Biochemist: The target is a HAD family hydrolase from Flavobacteriaceae, possibly just one domain: MKTILVDAWNTFITESGIDPEIMALLDRFPNPKIIVTNANEEEQAAFGMVNLPYPLYSMSHHPDKTDPYYFECLLKAYELKAEDTVYFEHNADAVASAAAVGIKTHWYDKDLRDHKKLQEFLERSM

The starting binder is a nanobody, numbered sequentially rather than by an antibody scheme: QVQLQESGGGLVQPGGSLRLSCAASGFTSGISIMGWFRQAPGKEREFVAASGVSSGRTNYADSVKGRFTISTDNAKNTVYLQMNSLNSGDTAVYYCAAFADIDGSGSSDGYKTYWGQGTQVTVSS

Backbone model:
Amino acid sequence: MKTILVDAWNTFITESGIDPEIMALLDRFPNPKIIVTNANEEEQAAFGMVNLPYPLYSMSHHPDKTDPYYFECLLKAYELKAEDTVYFEHNADAVASAAAVGIKTHWYDKDLRDHKKLQEFLERSM
Amino acid sequence: QVQLQESGGGLVQPGGSLRLSCAASGFTSGISIMGWFRQAPGKEREFVAASGVSSGRTNYADSVKGRFTISTDNAKNTVYLQMNSLNSGDTAVYYCAAFADIDGSGSSDGYKTYWGQGTQVTVSS
Repeated sequence: MKTILVDAWNTFITESGIDPEIMALLDRFPNPKIIVTNANEEEQAAFGMVNLPYPLYSMSHHPDKTDPYYFECLLKAYELKAEDTVYFEHNADAVASAAAVGIKTHWYDKDLRDHKKLQEFLERSM
Repeated sequence: QVQLQESGGGLVQPGGSLRLSCAASGFTSGISIMGWFRQAPGKEREFVAASGVSSGRTNYADSVKGRFTISTDNAKNTVYLQMNSLNSGDTAVYYCAAFADIDGSGSSDGYKTYWGQGTQVTVSS
């Protein structure tokens, strides 16, 4: 069963809180979910990243998700294989970073917020 | 570019109130969150309160809930912290913070943090 990595700020959560459509979509999949962020503990508090419904992974900017090492560490920490992991993210450089370690990725347009395309990606990738 | 100037600190008796202000200048579009942190002598800096600039959504540390209120005046580029029912545990330097969106800069979350220089709050009997 594949694990779904979920971008935090500007995707799953914004200054308005958790996106309810993304939440409802993810809840339709029995797959494990991990929310991924660069945010350190202070930033997590300020952004309201508390009591999230899925586990949160951060390296507190050391490094940011734009460095493939972030995803190498994440895969090791959760004992995951890249081929068993999918990821959606609004930042194109972070998408490229995860793809470089073999994770299947989807670029999520934070302004359009096209949840039909996101659903298609998730369904196709299982 | 963004500069944050705190004011309103001072000496207050237990049970008293203070209102902190933080005026921002050099604002670029994309500041998402403004908030307050504090640091007491010999302690690590801790979160106090934050507000979404556009949404008005607020978050508070448990230790200040019900006593402190954060608010914004976007016309003045200013965030406020109303502090009521102060006690000795609130003595600290209070720092204003702004979290600006920076997409495409190599930051995967698309933000950068700016800090003010701090204002002292002392609660003394």

How does it sit?

Structural biologist: Every structure and outcome here is computed, not measured. Binder Ile33, Phe99 and nearby framework residues cover the target helix spanning Glu42 to Phe47, with binder Arg45 salt-bridged to target Glu42. CDR2 hydrogen-bonds to target Glu15, while CDR3 reaches target Asn38, His61 and Asn91.

Biochemist: Would you expect N59Y, in CDR2, to help engagement?

Structural biologist: No, it should hinder it badly. Binder Asn59 skims target Ala45 to Gly48, and with tyrosine no reliable pose emerges. The ring may be too bulky there.

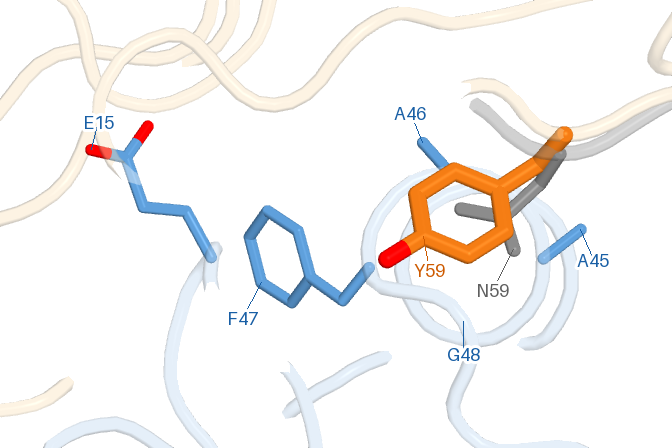
N59Y overlaid on the earlier pose near target Glu15 and Ala45 to Gly48, with the old side chain gray, the new orange and target residues blue. Only one of the repeated predictions is pictured each time, with dashes for its possible hydrogen bonds; the text counts only contacts that most of the models share.

Biochemist: Is predicted binding lower or higher after S32D, in CDR1?

Structural biologist: Essentially the same. Either side chain only grazes target Trp9 and Glu15, so the charge probably matters little. We keep serine.

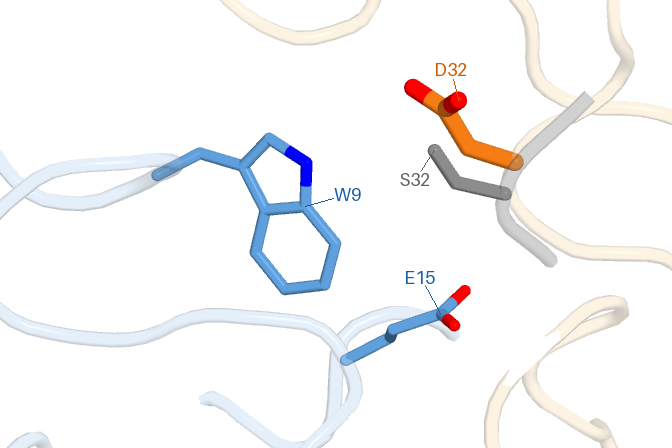
S32D beside target Trp9 and Glu15.

Biochemist: Is S55W, in CDR2, a gain-of-affinity swap?

Structural biologist: No, predicted affinity is about unchanged. Tryptophan gives up serine's hydrogen bond to the target's Glu15 backbone, but binder Ile102 settles against target Trp9 and Phe47, perhaps compensating. Serine stays.

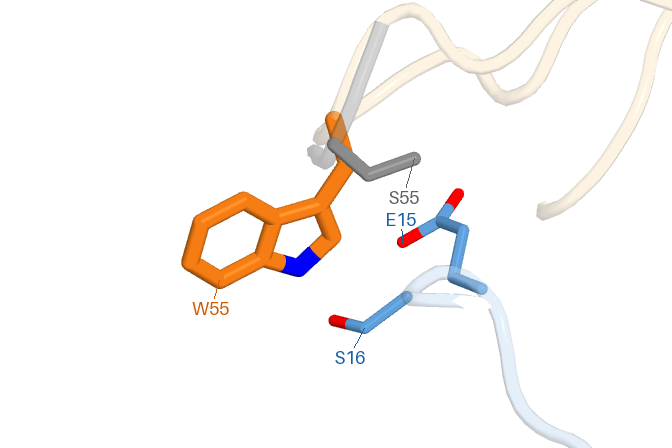
S55W beside target Glu15 and Ser16.

Biochemist: Should G104N, in CDR3, help engagement?

Structural biologist: Yes, it should, and it becomes the current lead. Neither residue steadily touches the target, but binder Arg57 gains a hydrogen bond to the target's Phe47 backbone, and binder Ser108 meets target Asn91. Replacing flexible glycine may steady the loop.

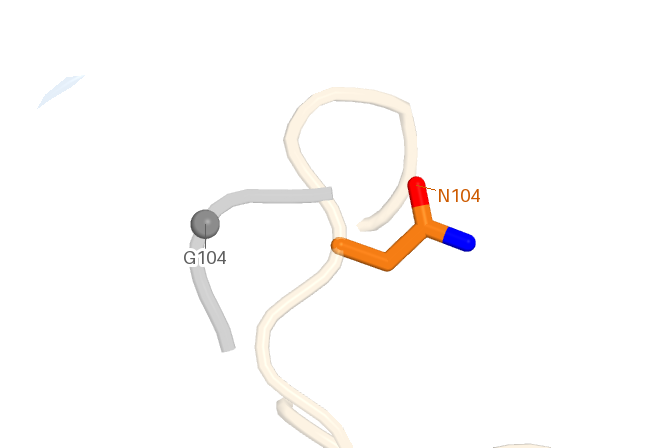
G104N, with no target residue close enough to draw.

Biochemist: Is binding lower or higher with S55M, F99V and D109E together?

Structural biologist: Much lower, by prediction. Binder Met55 loses a hydrogen bond to target Glu15, and the smaller Val99 keeps target Phe47 but loses Glu43 and Ala46. Binder Glu109 forfeits aspartate's bonds to target Asn10, Asn38 and Lys65, yet remains near the like-charged Asp64. No single swap can be blamed.

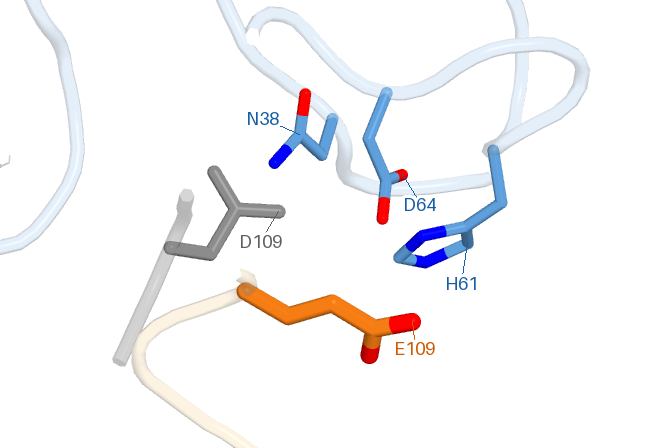
D109E near target Asn38, His61 and Asp64, with the old binder overlaid on the new pose.

Biochemist: Does G52R, in CDR2, gain affinity?

Structural biologist: No, predicted affinity falls sharply. Glycine only brushes target Glu15. Arginine bonds to the target backbone at Thr14 and Phe47, but binder Val53 and Ser54 lose their backbone bonds to target Glu15. The added bulk probably displaces the loop.

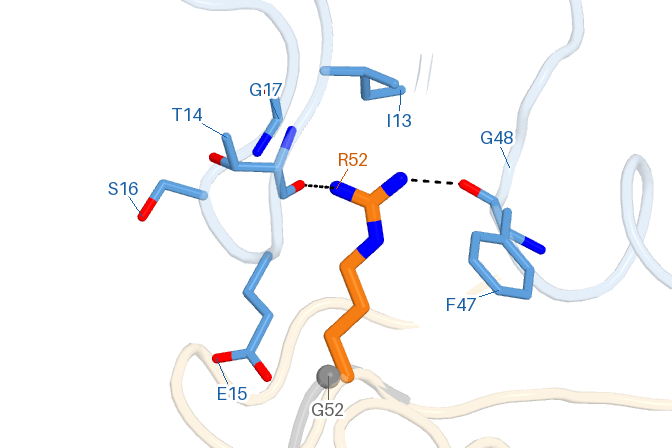
G52R among target Ile13 to Gly17, Phe47 and Gly48.

Biochemist: Would you expect D101Y with K112Y, both in CDR3, to help?

Structural biologist: Yes, they should, and both enter the current lead. Neither position had steady contacts. Binder Tyr101 now lies against target Trp9, Phe47 and His90, hydrogen-bonding to the histidine, while binder Asp103 gains bonds to target Asn10 and His90. An aromatic ring plausibly suits that aromatic patch, but binder Tyr112, though still without steady contact, could contribute too.

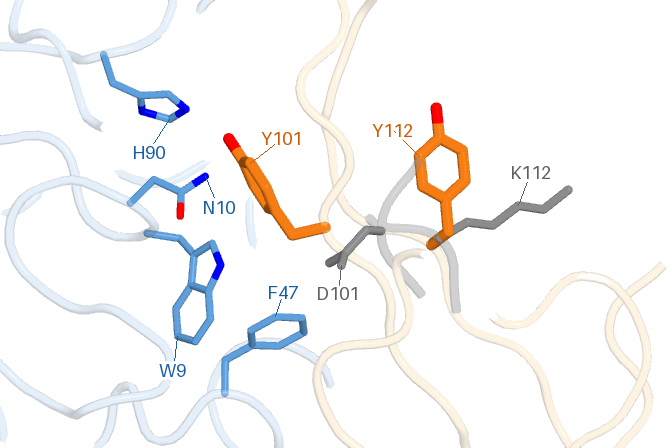
D101Y and K112Y, with target Trp9, Asn10, Phe47 and His90 and the old binder overlaid on the new pose.

Biochemist: Is binding lower or higher after I33L, in CDR1?

Structural biologist: It is predicted to be much lower. Isoleucine touches target Ala46 and Phe47, leucine only Ala46, and binder Tyr101 loses target Trp9 and Phe47. With these neighbors, the different branching seems to disturb the hydrophobic cluster.

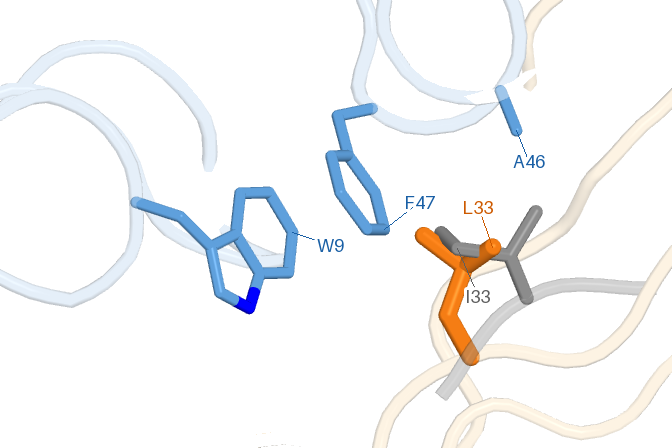
I33L beside target Trp9, Ala46 and Phe47.

Biochemist: Is I33L combined with N104G a gain in affinity?

Structural biologist: No, modelled affinity drops steeply. This time binder Leu33 keeps target Phe47 and loses Ala46. Binder Tyr101 again leaves target Phe47, and Gly104 lacks asparagine's faint contact with target Asn91 and Asp93.

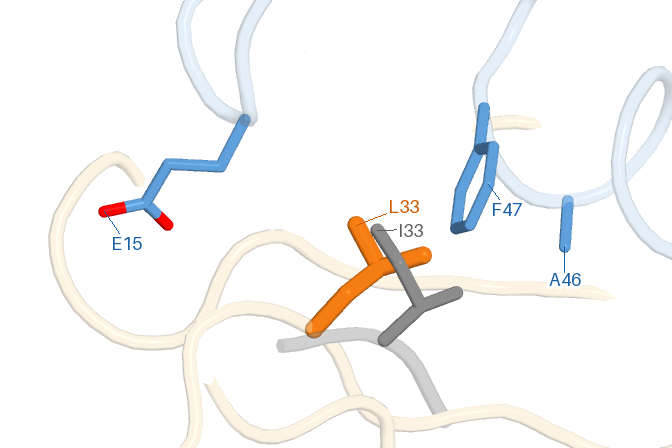
I33L near target Glu15, Ala46 and Phe47.

Biochemist: Would N104G alone help engagement?

Structural biologist: No, it should hinder it, though less than the pair does. Direct contact is faint either way, but hydrogen bonds vanish from binder Asp103 to target Asn10 and from binder Ser108 to target Asp64. That fits asparagine supporting the loop's shape.

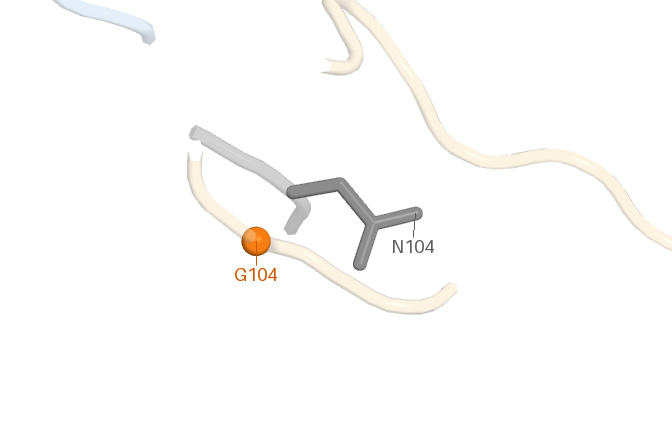
N104G, with no target residue within drawing range.

Biochemist: Is binding lower or higher after Y111G, in CDR3?

Structural biologist: Far lower, in the prediction. Binder Tyr111 nestles among target Asn38, Ala39, Glu43, Phe47, Met49 and His61. Glycine holds none of them and the pose shifts, suggesting the ring is an anchor here.

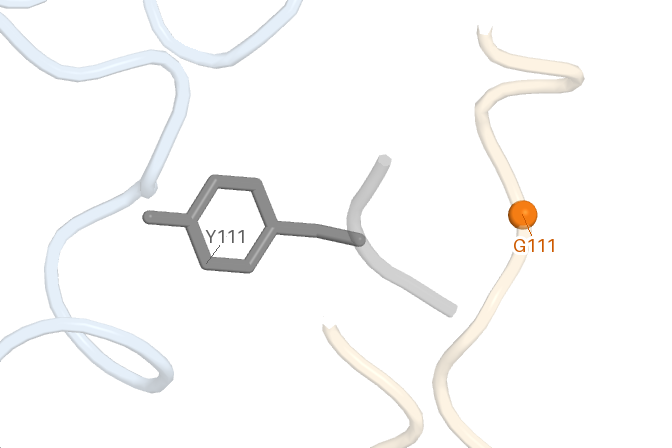
Y111G, with the old binder overlaid on the new pose and no target residue near enough to draw.

Biochemist: Do I33L, Y101D and S107F together gain affinity?

Structural biologist: Yes, predicted affinity improves, and all three carry into the current lead. The pose shifts, and binder Leu33 now reaches target Trp9, Ala46 and Phe47. Binder Asp101 keeps contact with target Trp9 and hydrogen-bonds to Asn10 and His90. Binder Phe107 has no steady contact, where serine grazed target Thr66 and Asp93. Leucine's fit apparently depends on its surroundings, but this step isolates no single swap.

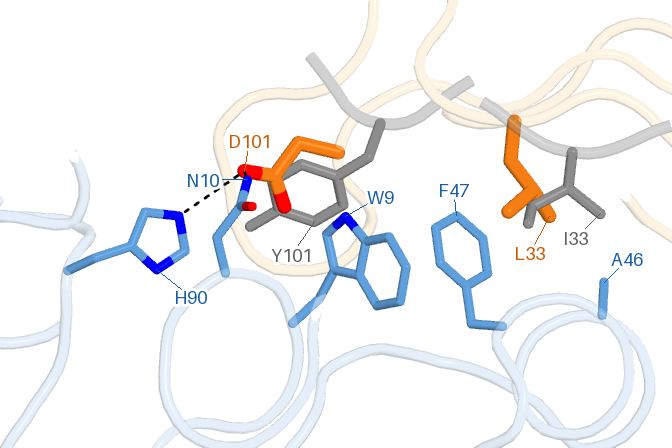
Y101D and I33L beside target Trp9, Asn10, Ala46, Phe47 and His90.

Biochemist: Would you expect D103P with S105D, in CDR3, to help?

Structural biologist: No, they should hinder engagement severely. Despite nearby target Asp7, binder Asp103 forms a salt bridge with target Lys65 and hydrogen bonds to Thr37 and the backbones of Trp9 and Asn38. Proline loses them all, binder position 105 loses its light touch on target Asn91, and the pose moves. I suspect the lost network, though the swaps come together.

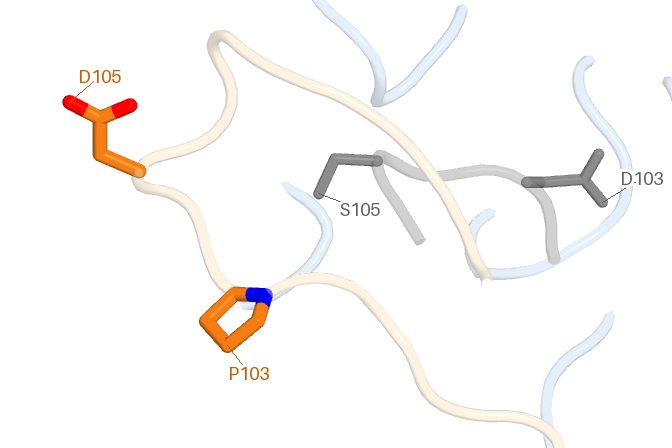
D103P and S105D, with the old binder overlaid on the new pose and no target residue close enough to draw.

Biochemist: Is binding lower or higher with G52H, Y112F and T113A?

Structural biologist: Much lower, as modelled. Binder His52 presses against target Trp9, Glu15 and Phe47, while binder Ser55 loses a bond to Glu15. In CDR3, the other swaps remove hydroxyls, and with them the bonds from binder Tyr112 to target Asp64 and binder Thr113 to target Glu43. Any of these could matter.

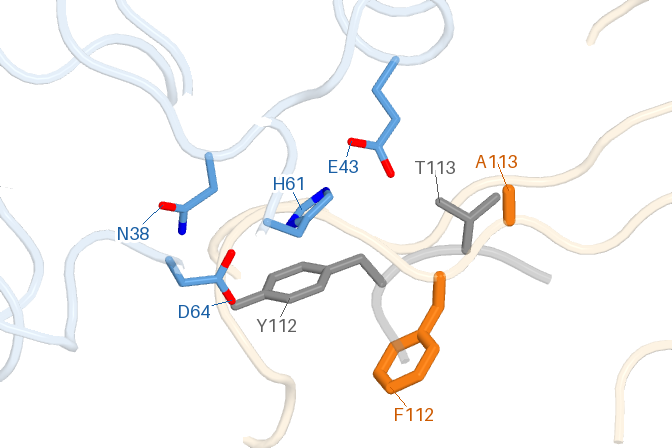
Y112F and T113A near target Asn38, Glu43, His61 and Asp64.

Biochemist: Is G52L a gain-of-affinity swap?

Structural biologist: No, it greatly reduces predicted affinity. Leucine adds contact with target Trp9 and Glu15, but binder Ser55 loses hydrogen bonds to that glutamate. Charged, aromatic and aliphatic replacements all accompany lost CDR2 bonds, which suggests size is the problem.

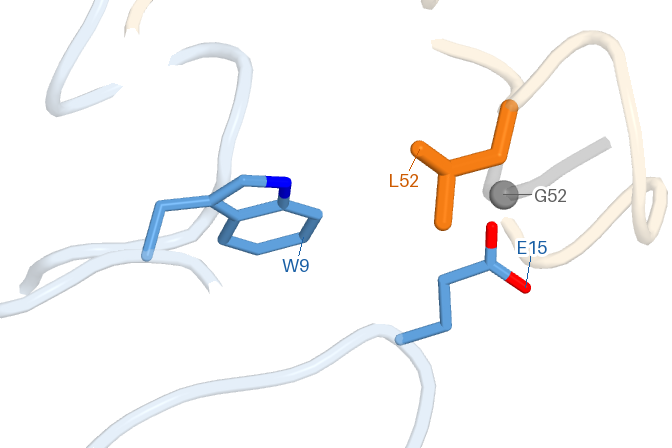
G52L beside target Trp9 and Glu15.

Biochemist: Should S32Y help engagement?

Structural biologist: No, it should hinder it. In this pose binder Ser32 hydrogen-bonds to target Trp9. Tyrosine trades that bond for glancing contacts with target Trp9, Asn10, Glu15 and Lys110, and binder Ser55 loses a bond to Glu15. The ring seems a poor fit.

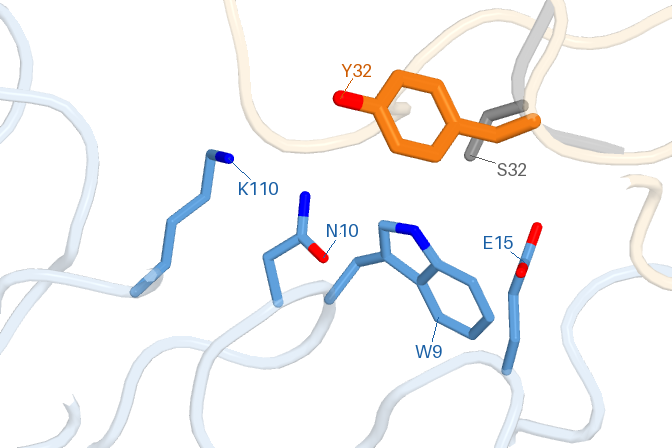
S32Y near target Trp9, Asn10, Glu15 and Lys110.

Biochemist: Which design comes out best overall?

Structural biologist: The one carrying I33L, G104N, S107F and K112Y, with position 101 back to aspartate. It is predicted to bind far better than the start, with a confidently modelled interface: QVQLQESGGGLVQPGGSLRLSCAASGFTSGISLMGWFRQAPGKEREFVAASGVSSGRTNYADSVKGRFTISTDNAKNTVYLQMNSLNSGDTAVYYCAAFADIDNSGFSDGYYTYWGQGTQVTVSS

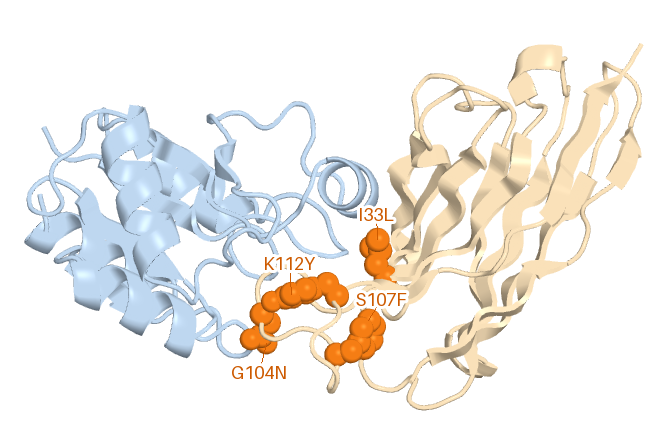
The final complex, with the target pale blue, the binder pale orange and side chains differing from the start as orange spheres.

Biochemist: So what does this target want from a binder?

Structural biologist: The predictions favor hydrophobic cover over target Trp9, Ala46 and Phe47, supplied by binder Leu33 and Phe99 with framework Phe37 and Phe47. The patch around target Ala39, Glu43 and His61 also suits a bulky hydrophobic side chain: binder Tyr111 in the earlier pose, Ile102 in the final one.

Around that core, they favor polar partners. Binder Asp103 pairs with target Lys65, and binder Asp101 bonds to target Asn10 and His90. Binder Asn104 meets target Asn91, and binder Arg45 meets target Glu42. Hydroxyls at binder positions 32, 55, 112 and 113 reach target Trp9, Glu15, Asp64 and Glu43, respectively.

They disfavor bulk in place of binder Gly52, tyrosine at 32 or 59, and glycine at 104 or 111. Extra contacts seem a poor trade when they pull CDR2 off target Glu15, and leucine at 33 is favored only alongside the accompanying CDR3 swaps.